The starting design is a 69-residue minibinder against a HIT domain-containing protein from candidate phyla bacteria.

Target: MGNARFDDQKAVMQKILESGDCPFCPENLAKYHHGKVLREGNSWILTFNQWPREHAKYHLLLILKEHAVSLAELSQEASNEFFDHMRWAERRFMVRGGLLFMRFGETEYSGASVNHLHAQFIVPDKEAPNFEPVRFKVG

Starting design: SELERVEPIFQEAQRRFLIYAANFQDLVDQGALSPGQRARMAREAKRLGRRYARLKVRRDELRAEAAAQ

Here is the predicted structure of the unmutated complex.
């Protein structure tokens, strides 16, 4: 069930590119803005990033369901669920290594544009032609 | 019940808003959007956010009513 959603996401993005539709145009946003959920628990939603970074083999988003901006606001249960989803992703995609990060706190310091906790799980596509490391800013 | 009818509608609105907002934030953080693209996505995020907020109020009211039984 969940595995089919992963493959469907890639197929949807390919069809958008082939169709010539602009996913950012207002008349098309409703068609393409909903992501397929990989996992959902009481505290978090795990989904594919719909516009993954170039040279990422996998680029996932883990999004807190309640609004919070600091790590101190995470309950123990939310913290446990966070790593349950991340361990699941590591196993499911047979990850050899990657980057897991979450911007938190005041946006002036974190570099985030929206003040809502979500983590990113990125696996580099080391086999890509002309591979370059994926880069993220802090600050 | 009305709660049983509204809860899945609320959950879908929650998912759509949260997923869209997170994707939008990452695109902004990357510098991947033109000013026009950013404005269009910001408008859609607000639309989804308003729907989510309205449904959250209704769902929370129905939960409070059910708990008062």
């Amino acid at each position: 069930m969940g595995n089919a959603r992963f493959d469907d996401q890639k197929a949807v993005m390919q069809k958008i590119l082939e169709s010539g539709d602009c996913p950012f145009c207002p008349e098309n946003l409703a068609k393409y803005h909903h992501g397929k959920v990989l996992r959902e628990g009481n505290s978090w939603i795990l989904t594919f990033n719909q516009w993954p970074r170039e040279h990422a083999k996998y680029h996932l988003l883990l999004i807190l369901k309640e609004h919070a901006v600091s790590l101190a606001e995470l309950s123990q249960e939310a913290s446990n669920e966070f790593f349950d989803h991340m361990r699941w992703a590591e196993r499911r995609f047979m990850v050899r290594g990657g980057l897991l990060f979450m911007r938190f706190g005041e946006t002036e310091y974190s570099g985030a544009s929206v003040n809502h906790l979500h983590a990113q799980f990125i696996v580099p596509d080391k086999e890509a032609p002309n591979f370059e490391p994926v880069r993220f800013k802090v600050g | 019940s009305e709660l049983e009818r509204v809860e899945p509608i609320f959950q879908e609105a929650q998912r759509r808003f949260l997923i869209y907002a997170a994707n939008f934030q990452d695109l902004v953080d990357q510098g991947a959007l033109s000013p026009g693209q950013r404005a269009r996505m910001a408008r859609e995020a607000k639309r989804l956010g308003r729907r989510y907020a309205r449904l959250k109020v209704r769902r929370d009211e129905l939960r409070a009513e059910a708990a008062a039984q």

All structures and binding changes here are computed, not measured. The binder's first helix forms most of the interface, running from target Glu40 and Lys65, past target Ile63 and His118, to target Arg53 and Arg103. Its loop and second helix cover target Phe24 and Leu29. Each candidate adds swaps to the reference, the best design so far, and is compared with it. Residues belong to the binder unless assigned to the target.

## Candidate 1

In Q14A/Q25L, the outgoing Gln14 touches target Lys65, and Gln25 hydrogen-bonds to target Ser113 and Val114. The swaps greatly reduce predicted affinity. No reliable pose emerges; losing glutamine's polar group beside this target loop may contribute.

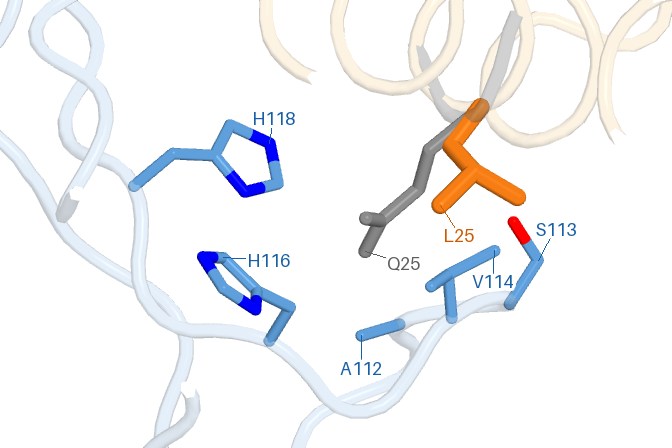
Q25L is overlaid on the reference pose near target Ser113, Val114 and His118, with the old side chain gray, the new orange and target residues blue. The close-ups each come from a single predicted structure, whose polar contacts are dashed; the description keeps to bonds found in a majority of the models.

## Candidate 2

Y20T/A22L replaces Tyr20, against target Leu29 and His33, and Ala22, against target Ile63 and His118. When both are introduced, the modelled complex is weaker. Its geometry is uncertain, but lost aromatic contact or crowding at position 22 could be responsible.

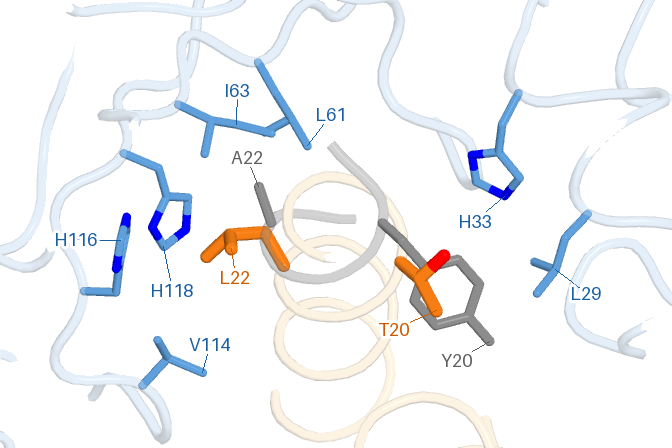
A22L and Y20T appear with target Leu29, His33, Ile63 and His118.

## Candidate 3

I19S/Y52K changes Ile19, resting on target Thr47 and Ile63, and Tyr52, grazing target Lys65. Once these are in the sequence, predicted affinity is much lower. The binder cannot be placed reliably, plausibly because serine gives up a hydrophobic anchor.

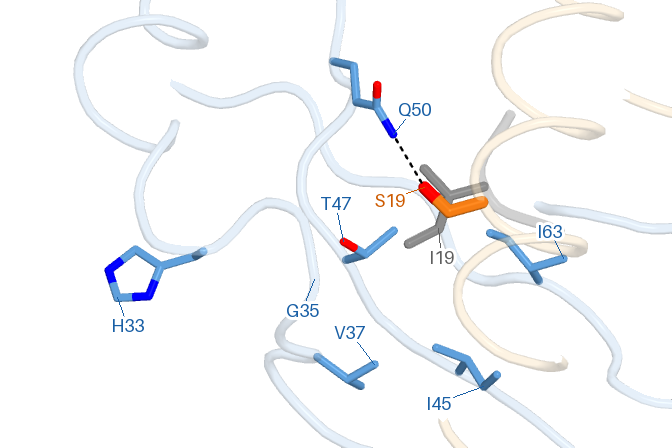
I19S is shown near target Ile45, Thr47 and Ile63.

## Candidate 4

L27V/D29Y/M41R alters Leu27 and Met41, both against target Phe24 and Trp51, and Asp29, salt-bridged to target Arg103. The swaps reduce predicted affinity. The pose shifts, Val27 and Arg41 lose target Phe24, and Tyr29 meets target Arg103 without a complementary charge. Either loss could matter.

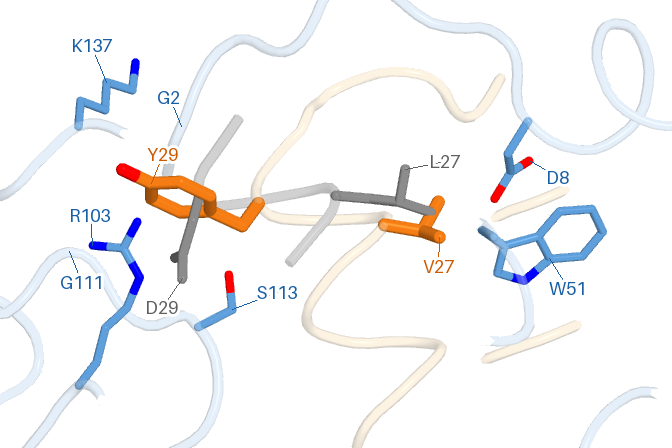
D29Y and L27V appear with target Trp51, Arg103 and Lys137.

## Candidate 5

Before R15I/R40Y/L48K, Arg15 pairs with target Glu40, Arg40 skims target Phe24 and Leu29, and Leu48 skims target His33. With the swaps, the modelled complex is far weaker. No dependable pose results, and removal of the Arg15 salt bridge is one likely cause.

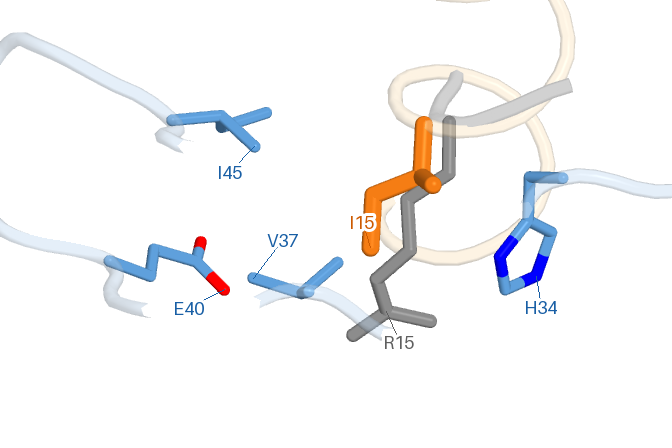
R15I is drawn beside target Glu40 and Ile45.

## Candidate 6

L18W/Q25D/D29E replaces Leu18, on target Lys65; Gln25, at target Ser113, Val114 and His118; and Asp29, paired with target Arg103. Once they are present, predicted affinity is higher, and this candidate becomes the reference.

In a shifted pose, Trp18 hydrogen-bonds to the target Lys65 backbone and lies against target His67 and His116. Asp25 hydrogen-bonds to target His118 and the backbone of target Ser113 and Val114, while Glu29 bridges target Arg53 and Arg103. The broad ring, a carboxylate suited to backbone amides and glutamate's longer reach may each help.

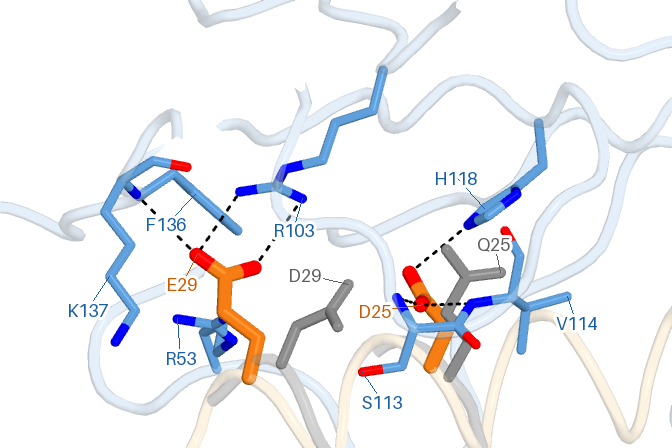
Q25D and D29E appear with target Arg53, Arg103, Ser113 and His118.

## Candidate 7

N23Q/D26N/A32L changes Asn23, hydrogen-bonded to the target Gln50 backbone; Asp26, engaging target Asn49, Arg53 and Gln120; and Ala32, which has no lasting contact. The swaps enhance predicted affinity and are carried forward.

The pose moves again. Gln23 adds a hydrogen bond to the target Phe48 backbone and reaches target Leu61, whereas Asn26 makes only faint contact and Leu32 remains free. Glutamine's extra length is a plausible, though not isolated, cause.

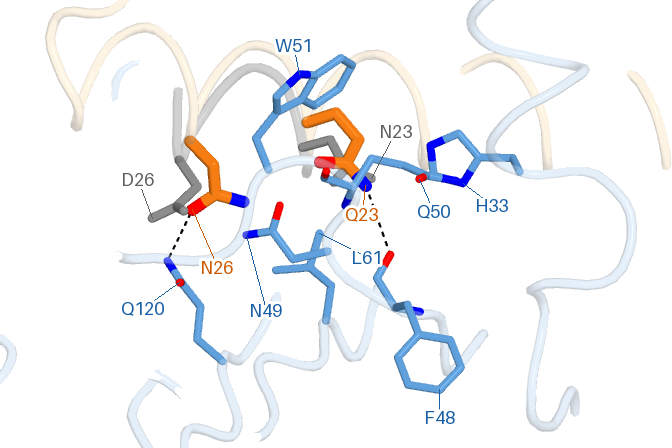
N23Q and D26N appear with target Phe48, Asn49, Gln50 and Gln120.

## Candidate 8

D25E/E44M/K56Q alters Asp25, bonded to target Ser113, Val114 and His118; Glu44, on target Pro26; and Lys56, grazing target Glu66. When these are introduced, the modelled complex is much weaker. Glu25 keeps the hydrogen bonds, but Ala22 leaves target Ile63 and His118, suggesting that the longer acid props the helix away.

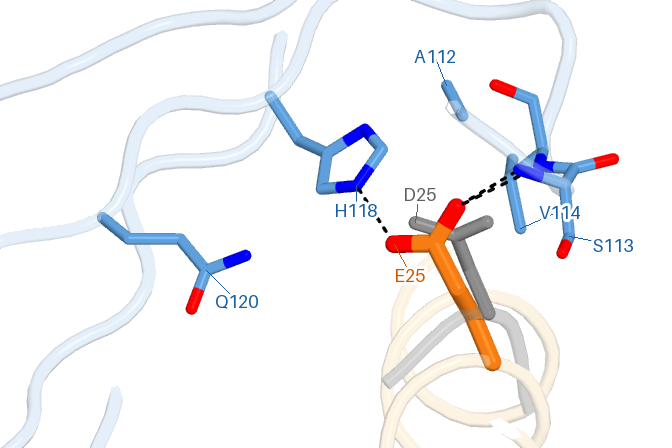
D25E is shown with target Ser113, Val114 and His118.

## Candidate 9

A22L/R47L replaces Ala22, against target Ile63 and His118, and Arg47, which lacks a regular partner. With both in place, expected affinity is far lower. Leu22 adds target Val114, but Ile19 loses target Ile63 and Gln23 loses target Leu61. Leucine probably acts as a wedge.

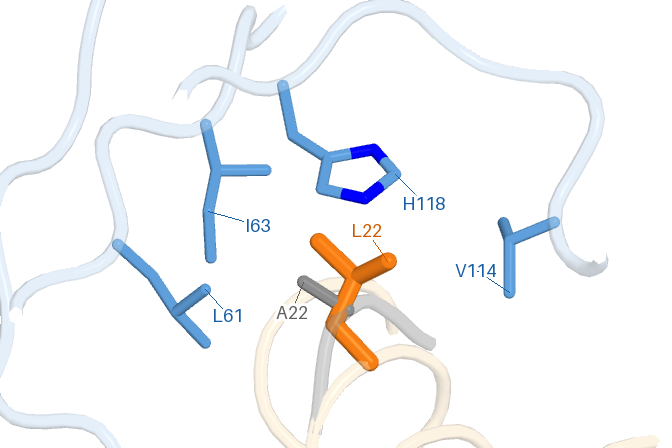
A22L is drawn among target Leu61, Ile63, Val114 and His118.

## Candidate 10

I19M/Y20W changes Ile19, on target Ile63, and Tyr20, on target Leu29. The pair reduces predicted affinity. Met19 additionally reaches target Gly35, Val37 and Thr47, and Trp20 reaches target His33, although Trp18 loses its packing against target Lys65. These broader contacts do not explain the decline.

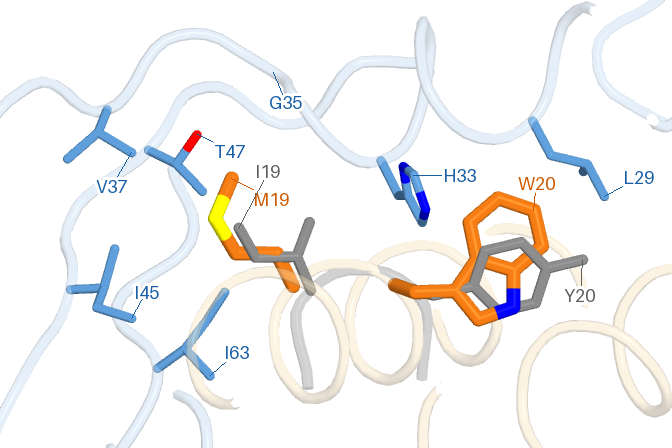
I19M and Y20W appear with target Leu29, His33, Val37 and Ile63.

## Candidate 11

R15K/K56R exchanges Arg15, at target Glu40 and Ile45, and Lys56, marginally touching target Glu66. After the exchange, the computed complex is weaker. Lys15 retains the salt bridge and Arg56 gains one to target Glu66, so the contacts leave the result unexplained.

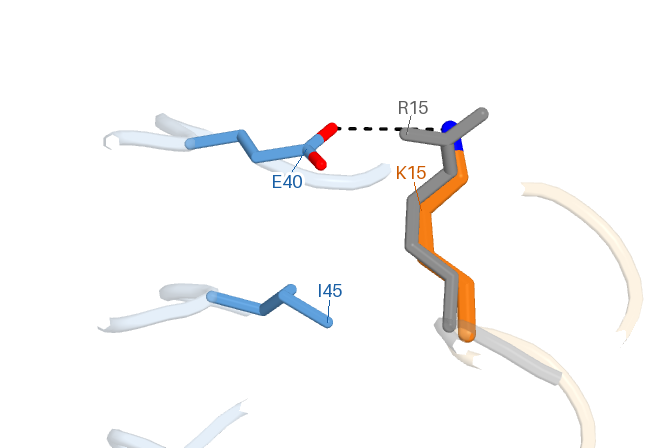
R15K is shown beside target Glu40 and Ile45.

## Candidate 12

W18L/Q23I/N26D replaces Trp18, at target Lys65, His67 and His116; Gln23, bonded to target Phe48 and Gln50; and Asn26, brushing target Asn49 and Gln120. Once these are in, predicted affinity is essentially unchanged, and the reference stays. Leu18 and Ile23 forfeit hydrogen bonds to the target backbone, but a salt bridge from Asp26 to target Arg53 may compensate.

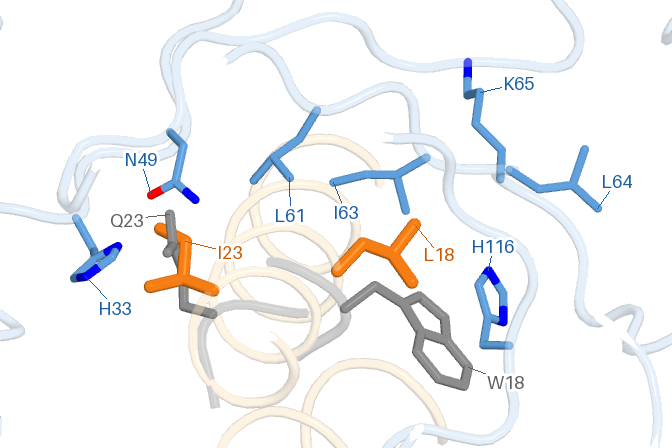
Q23I and W18L appear with target Asn49, Ile63, Lys65 and His116.

## Candidate 13

I19A/Y20E/Q30M alters Ile19, Tyr20 and Gln30, which lean on target Ile63, Leu29 and Arg53, respectively. The swaps sharply reduce predicted affinity. No trustworthy pose remains, perhaps because positions 19 and 20 both lose hydrophobic surface.

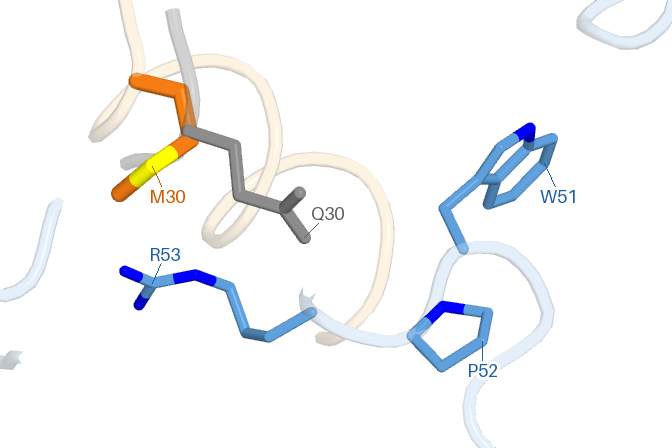
Q30M is overlaid on the reference pose near target Trp51, Pro52 and Arg53.

## Candidate 14

L27E/E29D changes Leu27, against target Phe24 and Trp51, and Glu29, at target Arg103 and Phe136. When both are introduced, the modelled complex is far weaker. The binder shifts, and Asp29 pairs with target Arg53 and Arg103 but leaves target Phe136. Glu27 loses target Phe24, and its charge probably suits this aromatic patch poorly.

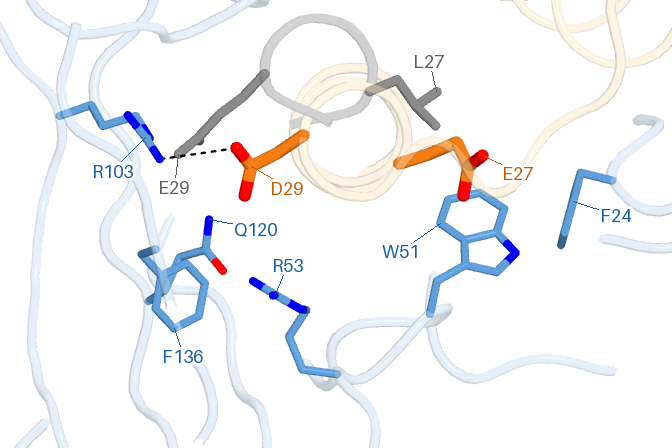
E29D and L27E appear with target Phe24, Trp51, Arg53 and Arg103.

## Candidate 15

I19T/L33D/M41Q replaces Ile19, on target Ile63, and Leu33 and Met41, both on target Phe24. With these in the sequence, expected affinity is much lower. Placement becomes unreliable, plausibly because polar groups now face hydrophobic surfaces.

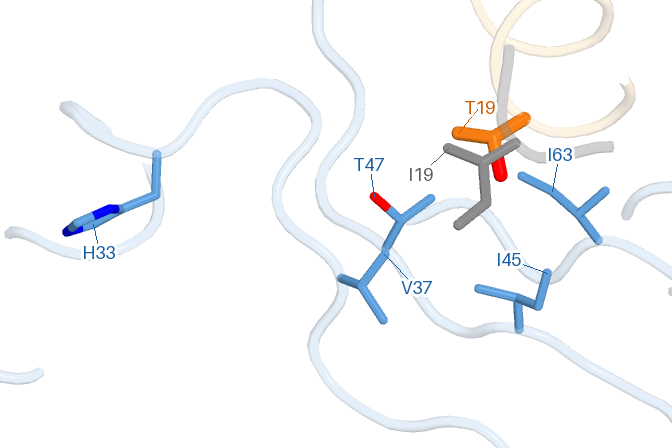
I19T is drawn near target Ile45, Thr47 and Ile63.

## Candidate 16

R15H/A22M/M41R alters Arg15, paired with target Glu40; Ala22, against target Ile63 and His118; and Met41, on target Phe24. The combination strongly reduces predicted affinity. The pose is unresolved, though a lost salt bridge and bulk at position 22 are reasonable suspects.

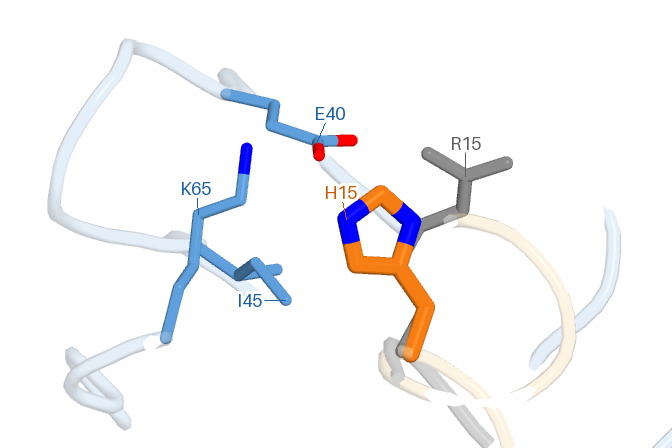
R15H is overlaid on the reference pose near target Glu40, Ile45 and Lys65.

## Candidate 17

A22L/L27M/L32I changes Ala22, at target Ile63 and His118; Leu27, at target Phe24 and Trp51; and the unengaged Leu32. When they are introduced, the computed complex is much weaker. Met27 keeps its partners and Ile32 reaches target Trp51. Leu22 adds target Val114 while Ile19 loses target Ile63, again suggesting crowding.

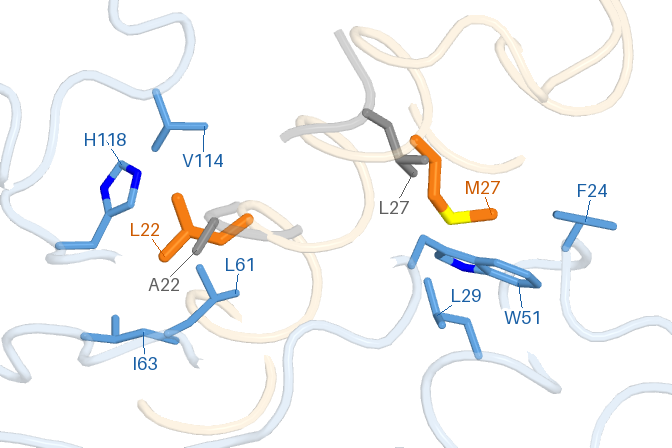
A22L and L27M appear with target Phe24, Trp51, Ile63 and His118.

## Candidate 18

Q37N/R40K replaces Gln37, just reaching target Phe24, and Arg40, without a stable contact. Once both are present, predicted affinity is about the same, and the reference is kept. Asn37 settles against target Phe24 and Lys40 stays free, consistent with mild changes at the periphery.

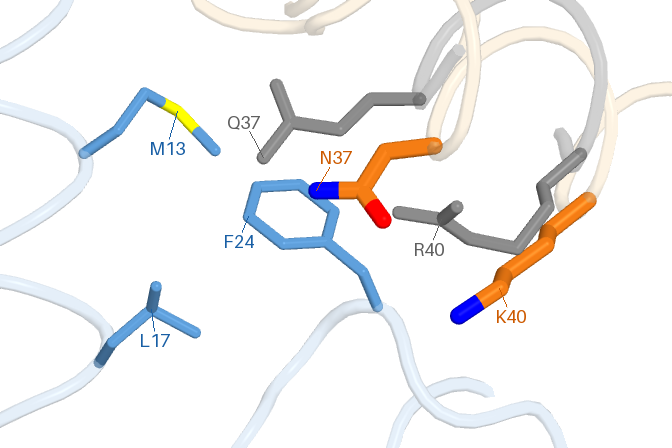
Q37N and R40K appear with target Met13, Leu17 and Phe24.

## Candidate 19

A21L/N26L alters Ala21, on target Val114, and Asn26, in light contact with target Asn49 and Gln120. The swaps enhance predicted affinity and are retained. Leu21 stays on target Val114, while Leu26 nestles against target Asn49, Leu61 and Gln120. Fuller nonpolar packing probably helps, though the two contributions cannot be separated.

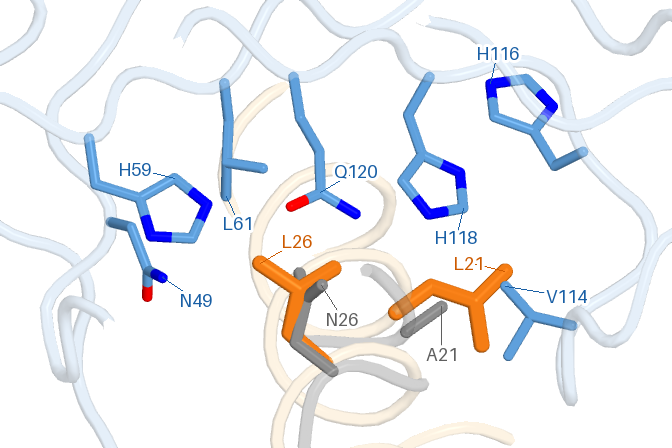
N26L and A21L appear with target Asn49, Leu61, Val114 and Gln120.

## Final design and target preferences

Candidate 19 is the best overall and is predicted to bind far better than the starting design, with a confidently modelled interface. It carries L18W/A21L/N23Q/Q25D/D26L/D29E/A32L.

Final design: SELERVEPIFQEAQRRFWIYLAQFDLLVEQGLLSPGQRARMAREAKRLGRRYARLKVRRDELRAEAAAQ

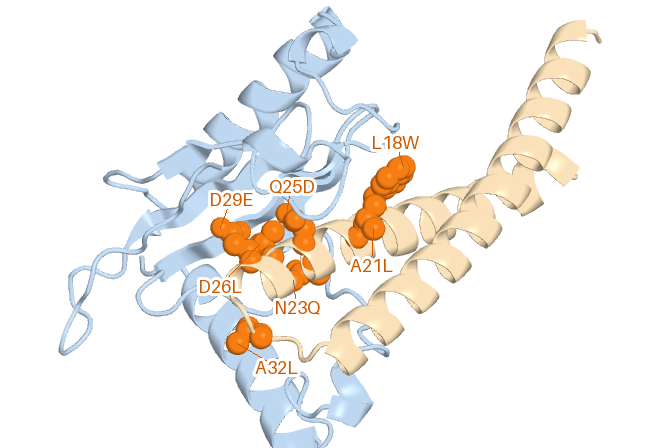
The final complex shows the target in pale blue, the binder in pale orange and side chains changed from the start as orange spheres.

Because swaps always come in groups, individual preferences are inferences. The predictions favor an interface carried by the first helix, with a small Ala22 against target Ile63 and His118. Around it they favor hydrophobic side chains: Trp18 by target His67 and His116, Ile19 on target Ile63, aromatic Tyr20, Leu21 on target Val114, Leu26 on target Leu61, and Leu27 on target Phe24 and Trp51. The favored polar anchors are Arg15 for target Glu40, Gln23 for target Asn49 and Gln50, the short acid Asp25 for target Ser113, Val114 and His118, and the longer Glu29 for target Arg103. Positions 18, 23 and 26 show some tolerance when changed together.

The predictions disfavor designs that enlarge Ala22, lengthen Asp25, replace Arg15, Ile19 or Tyr20, or put polar or charged groups at positions 27, 33 and 41. Added contacts alone do not ensure tighter predicted binding, especially when they come at a neighbour's expense.